Side-chain changes in a minibinder against the DNA repair protein RadC

The binder covers a surface of RadC built around a β-strand near the C-terminal end of the sequence shown, together with the tail that follows it, a neighboring loop and part of a helix. The target comes from Bacteroidota and may represent one domain of the protein. All structures and binding effects described here are computed, and none is measured by experiment.

Target sequence: MKDLNNSVVAEIQISYKPAISDKPIIKTALDAYTIMRKYFNPDTIAYKEQLVIMYLNSLGRVIGVYGLSEGGTKFTIADIKIVFTIALNTASSAFIIAHNHPSGNLKPSQADIDLTSRLREAAKLMDMKLLDHLIISPFGREFFSFENDIL

Starting binder sequence: SSSTEEIEIKPKNDGLYAITIKMETEKPDGTIEKSSFGFEVEISPKQAERIKNAPPEIKEKLKELPKSDDPKERLLQFKKIIKLLELPPSQQN

Predicted complex (target, then binder):
């Protein structure tokens, strides 16, 4: 067994440096859609899935957007950890997720429903809110929202 | 907060309107789940006013749009609703 007194152990430090941005206010699913649709690659939105997260502060202002997965990667328990790692490191109190259905079918799958439920439960434990989950179509500028109103 | 209206229409830019269809589903455990379907369309202000003031039977046709899986079918049905609203009431069959 290695001598613990002589072992080198990393010192963990945490910091937060907010980016300069407009921090627009989000009140409705349409507001969220208007911002989040810009982060889907227009060249691929009709043939592969992306999942995007938008983080908000307690005033409903957008802190930033993060692309979580691309190219048909299944959402896993490890992805939930990443969601909240980013939320905590950005001092976020709420978030919205969005993903596209390449076919344009906007009905949530059972996997979409399960993901939404798991994130809501995890957010509650972390004293945060999943405000909405959007499903985005590549056609007709359409979306489905798991909520009617966000704020 | 929830809205009391099932269909909302709001202008975005000249000629571009956002339409939101609000839905409620009762789950097996008795809880009410709320959701919505939104889309943006190019229509005239006159067409938007006709949708806003559409008779209940025409508004029911709008509520059927989210039930289709096919985006081409949804667009086709929306165009049919617009044409129907441009007819005199006696011809809106």
């Amino acid at each position: 067994m290695k001598d613990l007194n002589n072992s080198v152990v990393a010192e963990i430090q945490i910091s937060y440096k907010p980016a300069i941005s407009d921090k627009p206010i989000i009140k409705t699913a349409l507001d969220a859609y208007t911002i989040m649709r810009k982060y889907f690659n227009p060249d691929t939105i009709a043939y592969k899935e992306q999942l995007v997260i938008m983080y908000l502060n307690s005033l409903g202002r957008v802190i930033g957007v993060y692309g979580l997965s691309e190219g048909g990667t299944k959402f896993t328990i490890a992805d939930i950890k990443i969601v909240f790692t980013i939320a905590l490191n950005t001092a976020s109190s709420a978030f919205i997720i969005a993903h596209n259905h390449p076919s344009g079918n906007l009905k949530p799958s059972q996997a979409d429903i399960d993901l939404t439920s798991r994130l809501r439960e995890a957010a509650k434990l972390m004293d945060m809110k999943l405000l909405d989950h959007l499903i985005i179509s590549p056609f007709g500028r359409e979306f489905f929202s798991f909520e009617n109103d966000i704020l | 907060s929830s809205s009391t209206e099932e269909i909302e229409i709001k202008p975005k830019n000249d000629g571009l309107y956002a339409i939101t269809i609000k839905m409620e589903t009762e789950k097996p455990d008795g809880t009410i789940e709320k959701s919505s379907f939104g889309f943006e369309v190019e229509i005239s202000p006159k067409q938007a006013e006709r949708i806003k003031n559409a008779p209940p039977e025409i508004k029911e046709k709008l509520k059927e749009l989210p039930k289709s899986d096919d985006p081409k079918e949804r667009l086709l049905q929306f165009k049919k609703i617009i044409k129907l609203l441009e007819l005199p009431p006696s011809q809106q069959n």

In the starting model, the binder's third strand pairs with the target, with binder S36, G38 and E40 forming backbone hydrogen bonds to target S145, F143 and R141, respectively. The binder's second strand reaches target L30 and the tail residues N148 and D149. Its second and third helices, and the loop between them, face the target loop from G104 to K107. Each variant is made from the best design so far and compared with it, beginning with the starting design.

The change P66G, in the binder's second helix, is predicted to weaken binding. The proline only grazes target K107, and the glycine makes no lasting contact. Elsewhere, binder M23 trades its contact with target F144 for a backbone hydrogen bond to N148, and binder R74 settles against target L106. Because so little direct contact is lost, the cost may come from replacing a rigid residue with a very flexible one.

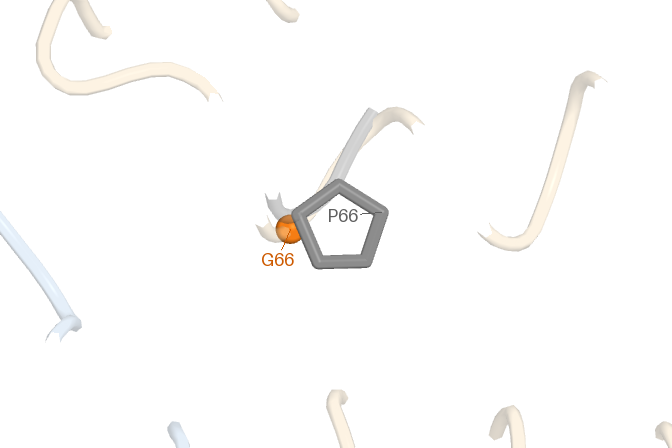
The site of binder change P66G, with the old side chain in gray and the new residue in orange; target residues are blue in the close-ups, but none lies near enough to appear here. Each close-up shows one of several predicted models, with close polar atoms joined by dashes; a bond that most other predictions lack is treated as absent in the text.

With S35Y, in the third strand, predicted affinity is essentially unchanged. Like the serine, the tyrosine lies against target F144 and F146 and hydrogen-bonds to N148 through its backbone. The larger side chain finds no new partner, which suggests that the position has room for a ring but gains little from it. The serine is retained.

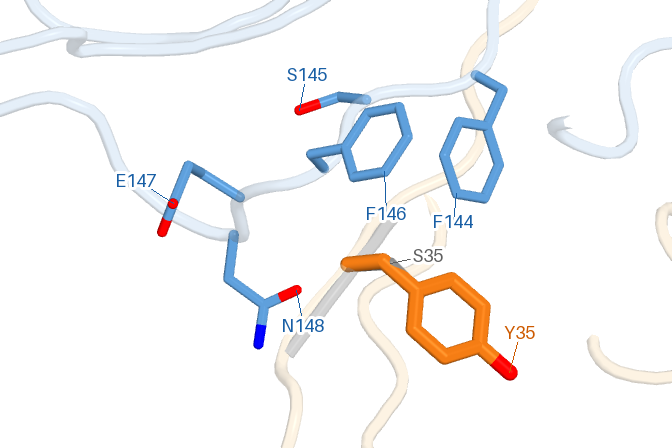
Binder change S35Y beside target F144, S145, F146, E147 and N148.

The variant F37L, further along the same strand, is predicted to bind worse. The phenylalanine rests against target L106 and E142, whereas the leucine keeps L106 and touches F144 in place of E142. Binder M23 also loses contact with F144. Both side chains are hydrophobic, so a flat ring probably fills the space between the target's loop and strand better than a shorter, branched group.

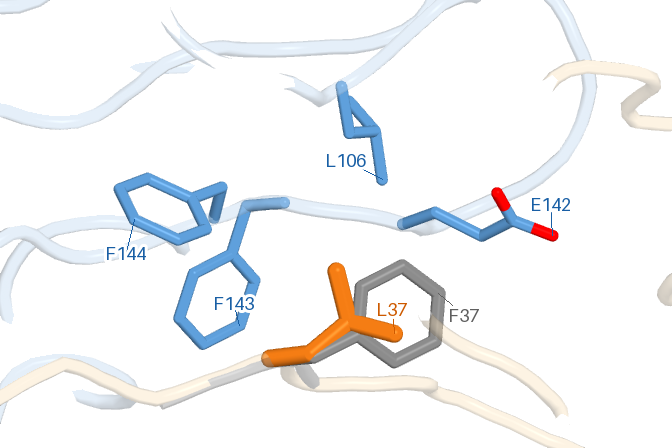
Binder change F37L with target L106, E142, F143 and F144.

The change D69G, in the loop between the binder's helices, is predicted to strengthen binding. The aspartate contacts target N105 and forms a salt bridge with K107, while the glycine merely brushes G104. Nearby, binder K67 gains a backbone hydrogen bond with target L106. Further away, binder K10 meets target L30 and binder M23 bonds to N148, while binder K12, M23 and S35 lose their contacts with target T34, F144 and F146, respectively. An exposed salt bridge often contributes little, and glycine may let the binder sit more comfortably against the target loop. This variant becomes the best design so far.

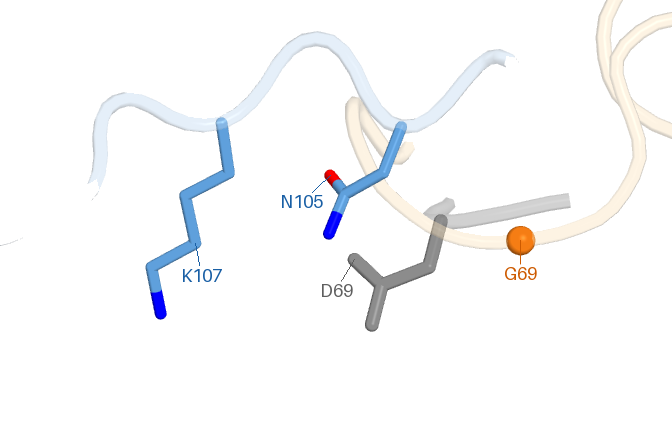
Binder change D69G near target N105 and K107.

For S36A, E40I and K67Y together, the predicted effect is negative. Binder A36 keeps the backbone pairing with target S145 and touches N148, but lacks the hydroxyl that bonds to S145 and the backbone of E147. Binder I40 contacts target Y33 and R141 and pairs with the R141 backbone, but cannot form the glutamate's salt bridge. Binder Y67 loses the lysine's contacts with target L106, and the salt bridge from binder K22 to target D149 also disappears. Several polar interactions go at once, so the loss cannot be assigned to one change.

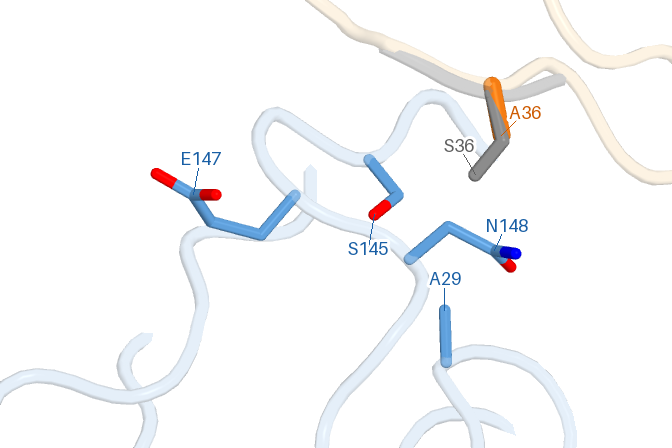
Binder change S36A with target A29, S145, E147 and N148.

Predicted affinity decreases with P66A. Neither proline nor alanine is in regular contact with the target here. Binder K67 loses its backbone bond to target L106 and binder K10 leaves target L30, although binder K12 and E40 regain hydrogen bonds to target T34 and R141. Alanine is less flexible than glycine and generally suits helices, yet both replacements fare worse than proline. The inference is that proline's particular backbone constraint helps shape this part of the binder.

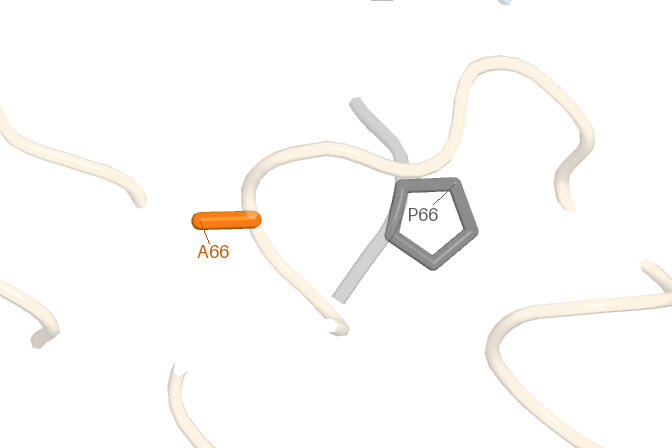
Binder change P66A, with the old binder laid onto the new pose and no target residue near enough to be drawn.

The combination of K12V, K22I and K34S, with a change in each of the binder's three strands, is predicted to weaken binding. Binder position 12 has no persistent contact before or after. Binder I22 still touches target N148 but gives up the salt bridge to D149, and binder S34 exchanges the lysine's contact with N148 for a backbone hydrogen bond. The hydrogen bonds of the binder S36 side chain shift from target S145 and E147 to N148. Removing positive charge near an acidic tail is a plausible cause, though no single change is isolated.

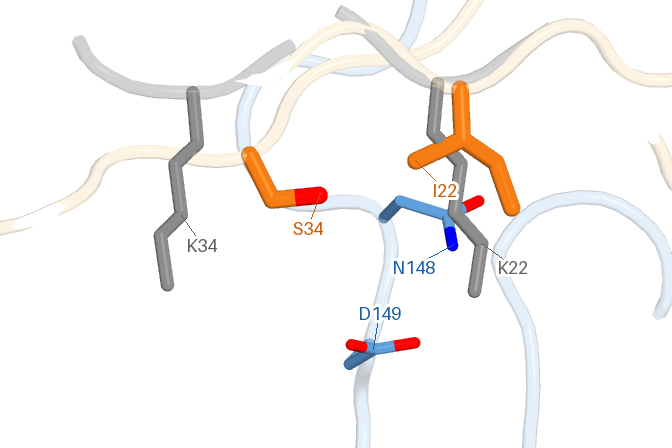
Binder changes K34S and K22I beside target N148 and D149.

With F39V, in the third strand, the binder is predicted to bind worse. The phenylalanine lies only loosely against target G140, R141 and E142, and the valine makes a firmer contact with E142, so the local contacts do not explain the result. The links from binder K67 to target L106 and from binder K10 to target L30 are lost, much as with P66A. The large ring may support the binder's own fold.

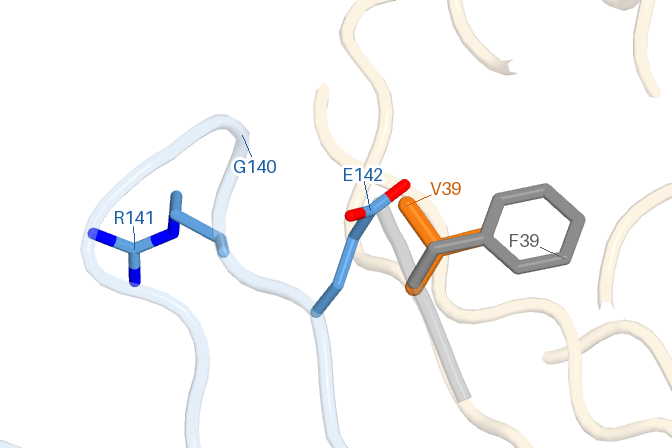
Binder change F39V with target G140, R141 and E142.

The change I9L, in the first strand, has no appreciable predicted effect. Neither of these similar side chains engages the target, and the other contacts stay as they are. The isoleucine stays.

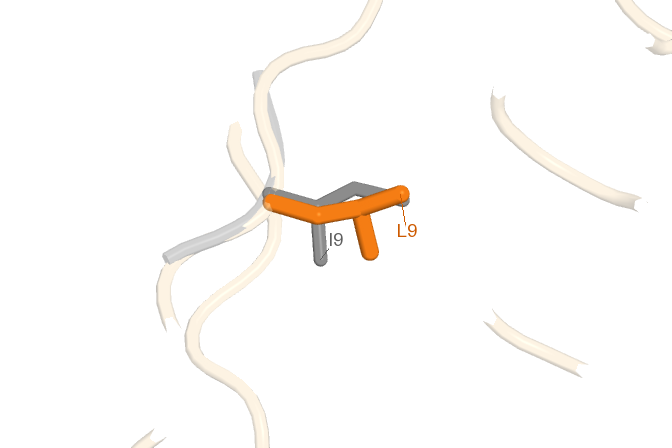
Binder change I9L, with no target residue within drawing range.

On its own, E40I is predicted to weaken binding greatly. The glutamate lies along target R141 and forms a salt bridge with it. The isoleucine still touches R141, pairs with its backbone and reaches target L30, which binder K10 no longer contacts. These additions apparently do not make up for the lost charge pair, suggesting that R141 is best met by an acidic side chain. The predicted loss is larger than when S36A and K67Y accompany the same change, a difference that the contacts do not account for.

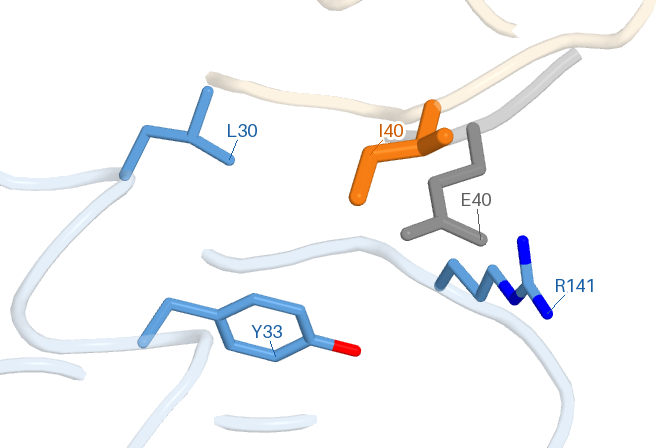
Binder change E40I among target L30, Y33 and R141.

Combining A18Q, F37L and F39Y gives a strongly negative predicted effect. Binder Q18, in the second strand, touches target L30 as the alanine does, while binder K10 loses that contact. Binder L37 again exchanges target E142 for F144, and binder Y39 rests against E142. F37L is already unfavorable alone in the starting design and probably contributes. The new polar groups at positions 18 and 39 may add to the cost, but their shares are unknown.

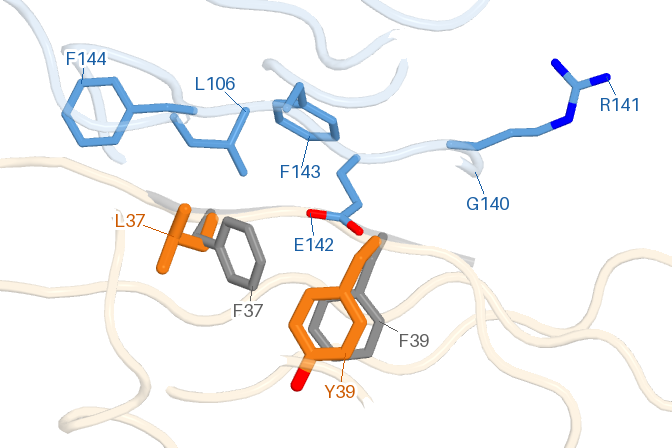
Binder changes F37L and F39Y with target L106, G140, R141, E142, F143 and F144.

Predicted affinity increases when E8L, F37Y and K67E are made together. In the first strand, binder L8 removes a negative charge that sits close to target D149, and makes no contact of its own. Binder Y37 keeps the ring contacts with target L106 and E142 and adds a hydrogen bond to E142. Binder E67 gives up the lysine's contacts with target L106 and only skims K107, while binder E40 recovers its backbone pairing with target R141. Relief of charge repulsion and the new hydrogen bond are both reasonable explanations, but neither is tested alone. All three changes join D69G in the best design so far.

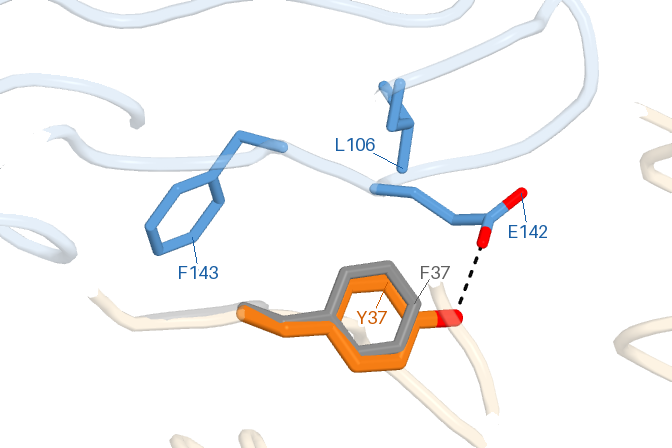
Binder change F37Y with target L106, E142 and F143.

Together, E40A, P66E and G69E are predicted to weaken binding severely. The model cannot place this variant reliably on the target, so its contacts are unknown. Binder A40 cannot form the salt bridge to target R141, and the glutamates replace the proline and glycine that lie at the edge of the target loop. Earlier variants favor the outgoing residue at each position, so any of the three changes could contribute.

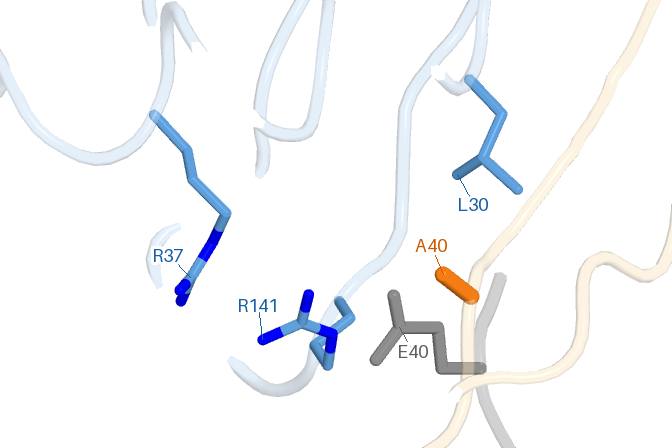
Binder change E40A with target L30, R37 and R141.

The variant with Y37F, E67K and G69D is predicted to bind worse. Binder F37 keeps the ring contacts but loses the hydrogen bond to target E142, and binder position 67 stays at the fringe of target K107. Binder D69 restores the contact with target N105 and the salt bridge to K107. Because L8 is still present, the result indicates that the three reverted positions matter as a group, and that regaining this salt bridge does not compensate.

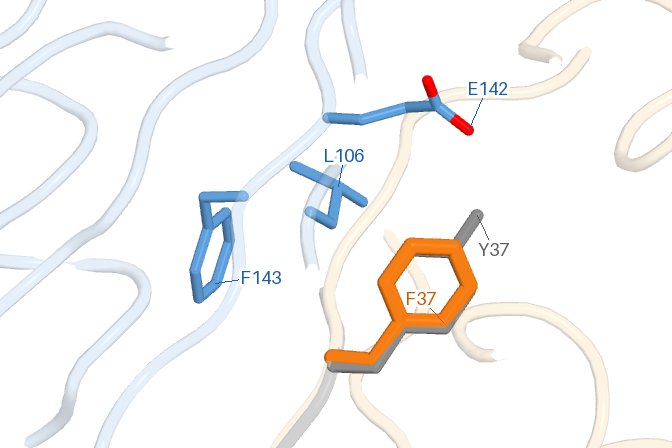
Binder change Y37F with target L106, E142 and F143.

With Y37N, predicted affinity decreases sharply, and no dependable bound arrangement emerges. The tyrosine lies against target L106 and E142 and hydrogen-bonds to E142. Asparagine can also form hydrogen bonds, but is much shorter and has no ring. Taken with F37L, this suggests that the site needs aromatic bulk, for which polarity is no substitute.

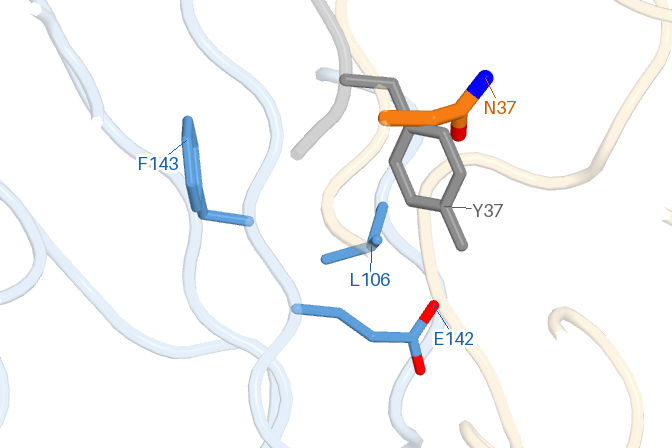
Binder change Y37N, laid onto the earlier design's pose, with target L106, E142 and F143.

The best design overall carries E8L, F37Y, K67E and D69G. It is predicted to bind far better than the starting design, and its interface is modelled with confidence.

Final binder sequence: SSSTEEILIKPKNDGLYAITIKMETEKPDGTIEKSSYGFEVEISPKQAERIKNAPPEIKEKLKELPESGDPKERLLQFKKIIKLLELPPSQQN

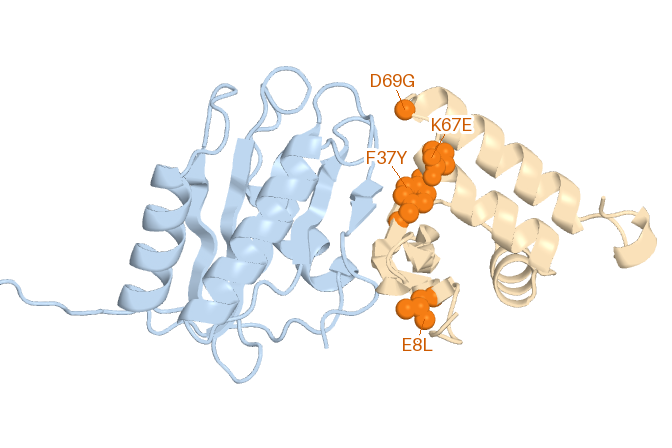
The whole final complex, with the target pale blue, the binder pale orange and the side chains that differ from the start as orange spheres.

The predictions favor a binder that pairs a strand with target R141 to S145 through positions 36, 38 and 40. On that strand they favor an aromatic ring at 37 against target L106 and E142, possibly helped by tyrosine's hydroxyl, and glutamate at 40 opposite R141. They also favor phenylalanine at 39, proline at 66 and glycine at 69, perhaps for shape more than contact. Binder P71 and R74, which hold the target loop and E142, are never varied. Support for serine at 36, and for lysines rather than acidic residues near the target's tail, comes only from combined changes. Positions 9 and 35 tolerate the replacements tried. The predictions argue most clearly against losing the ring at 37, the charge at 40 or the proline at 66.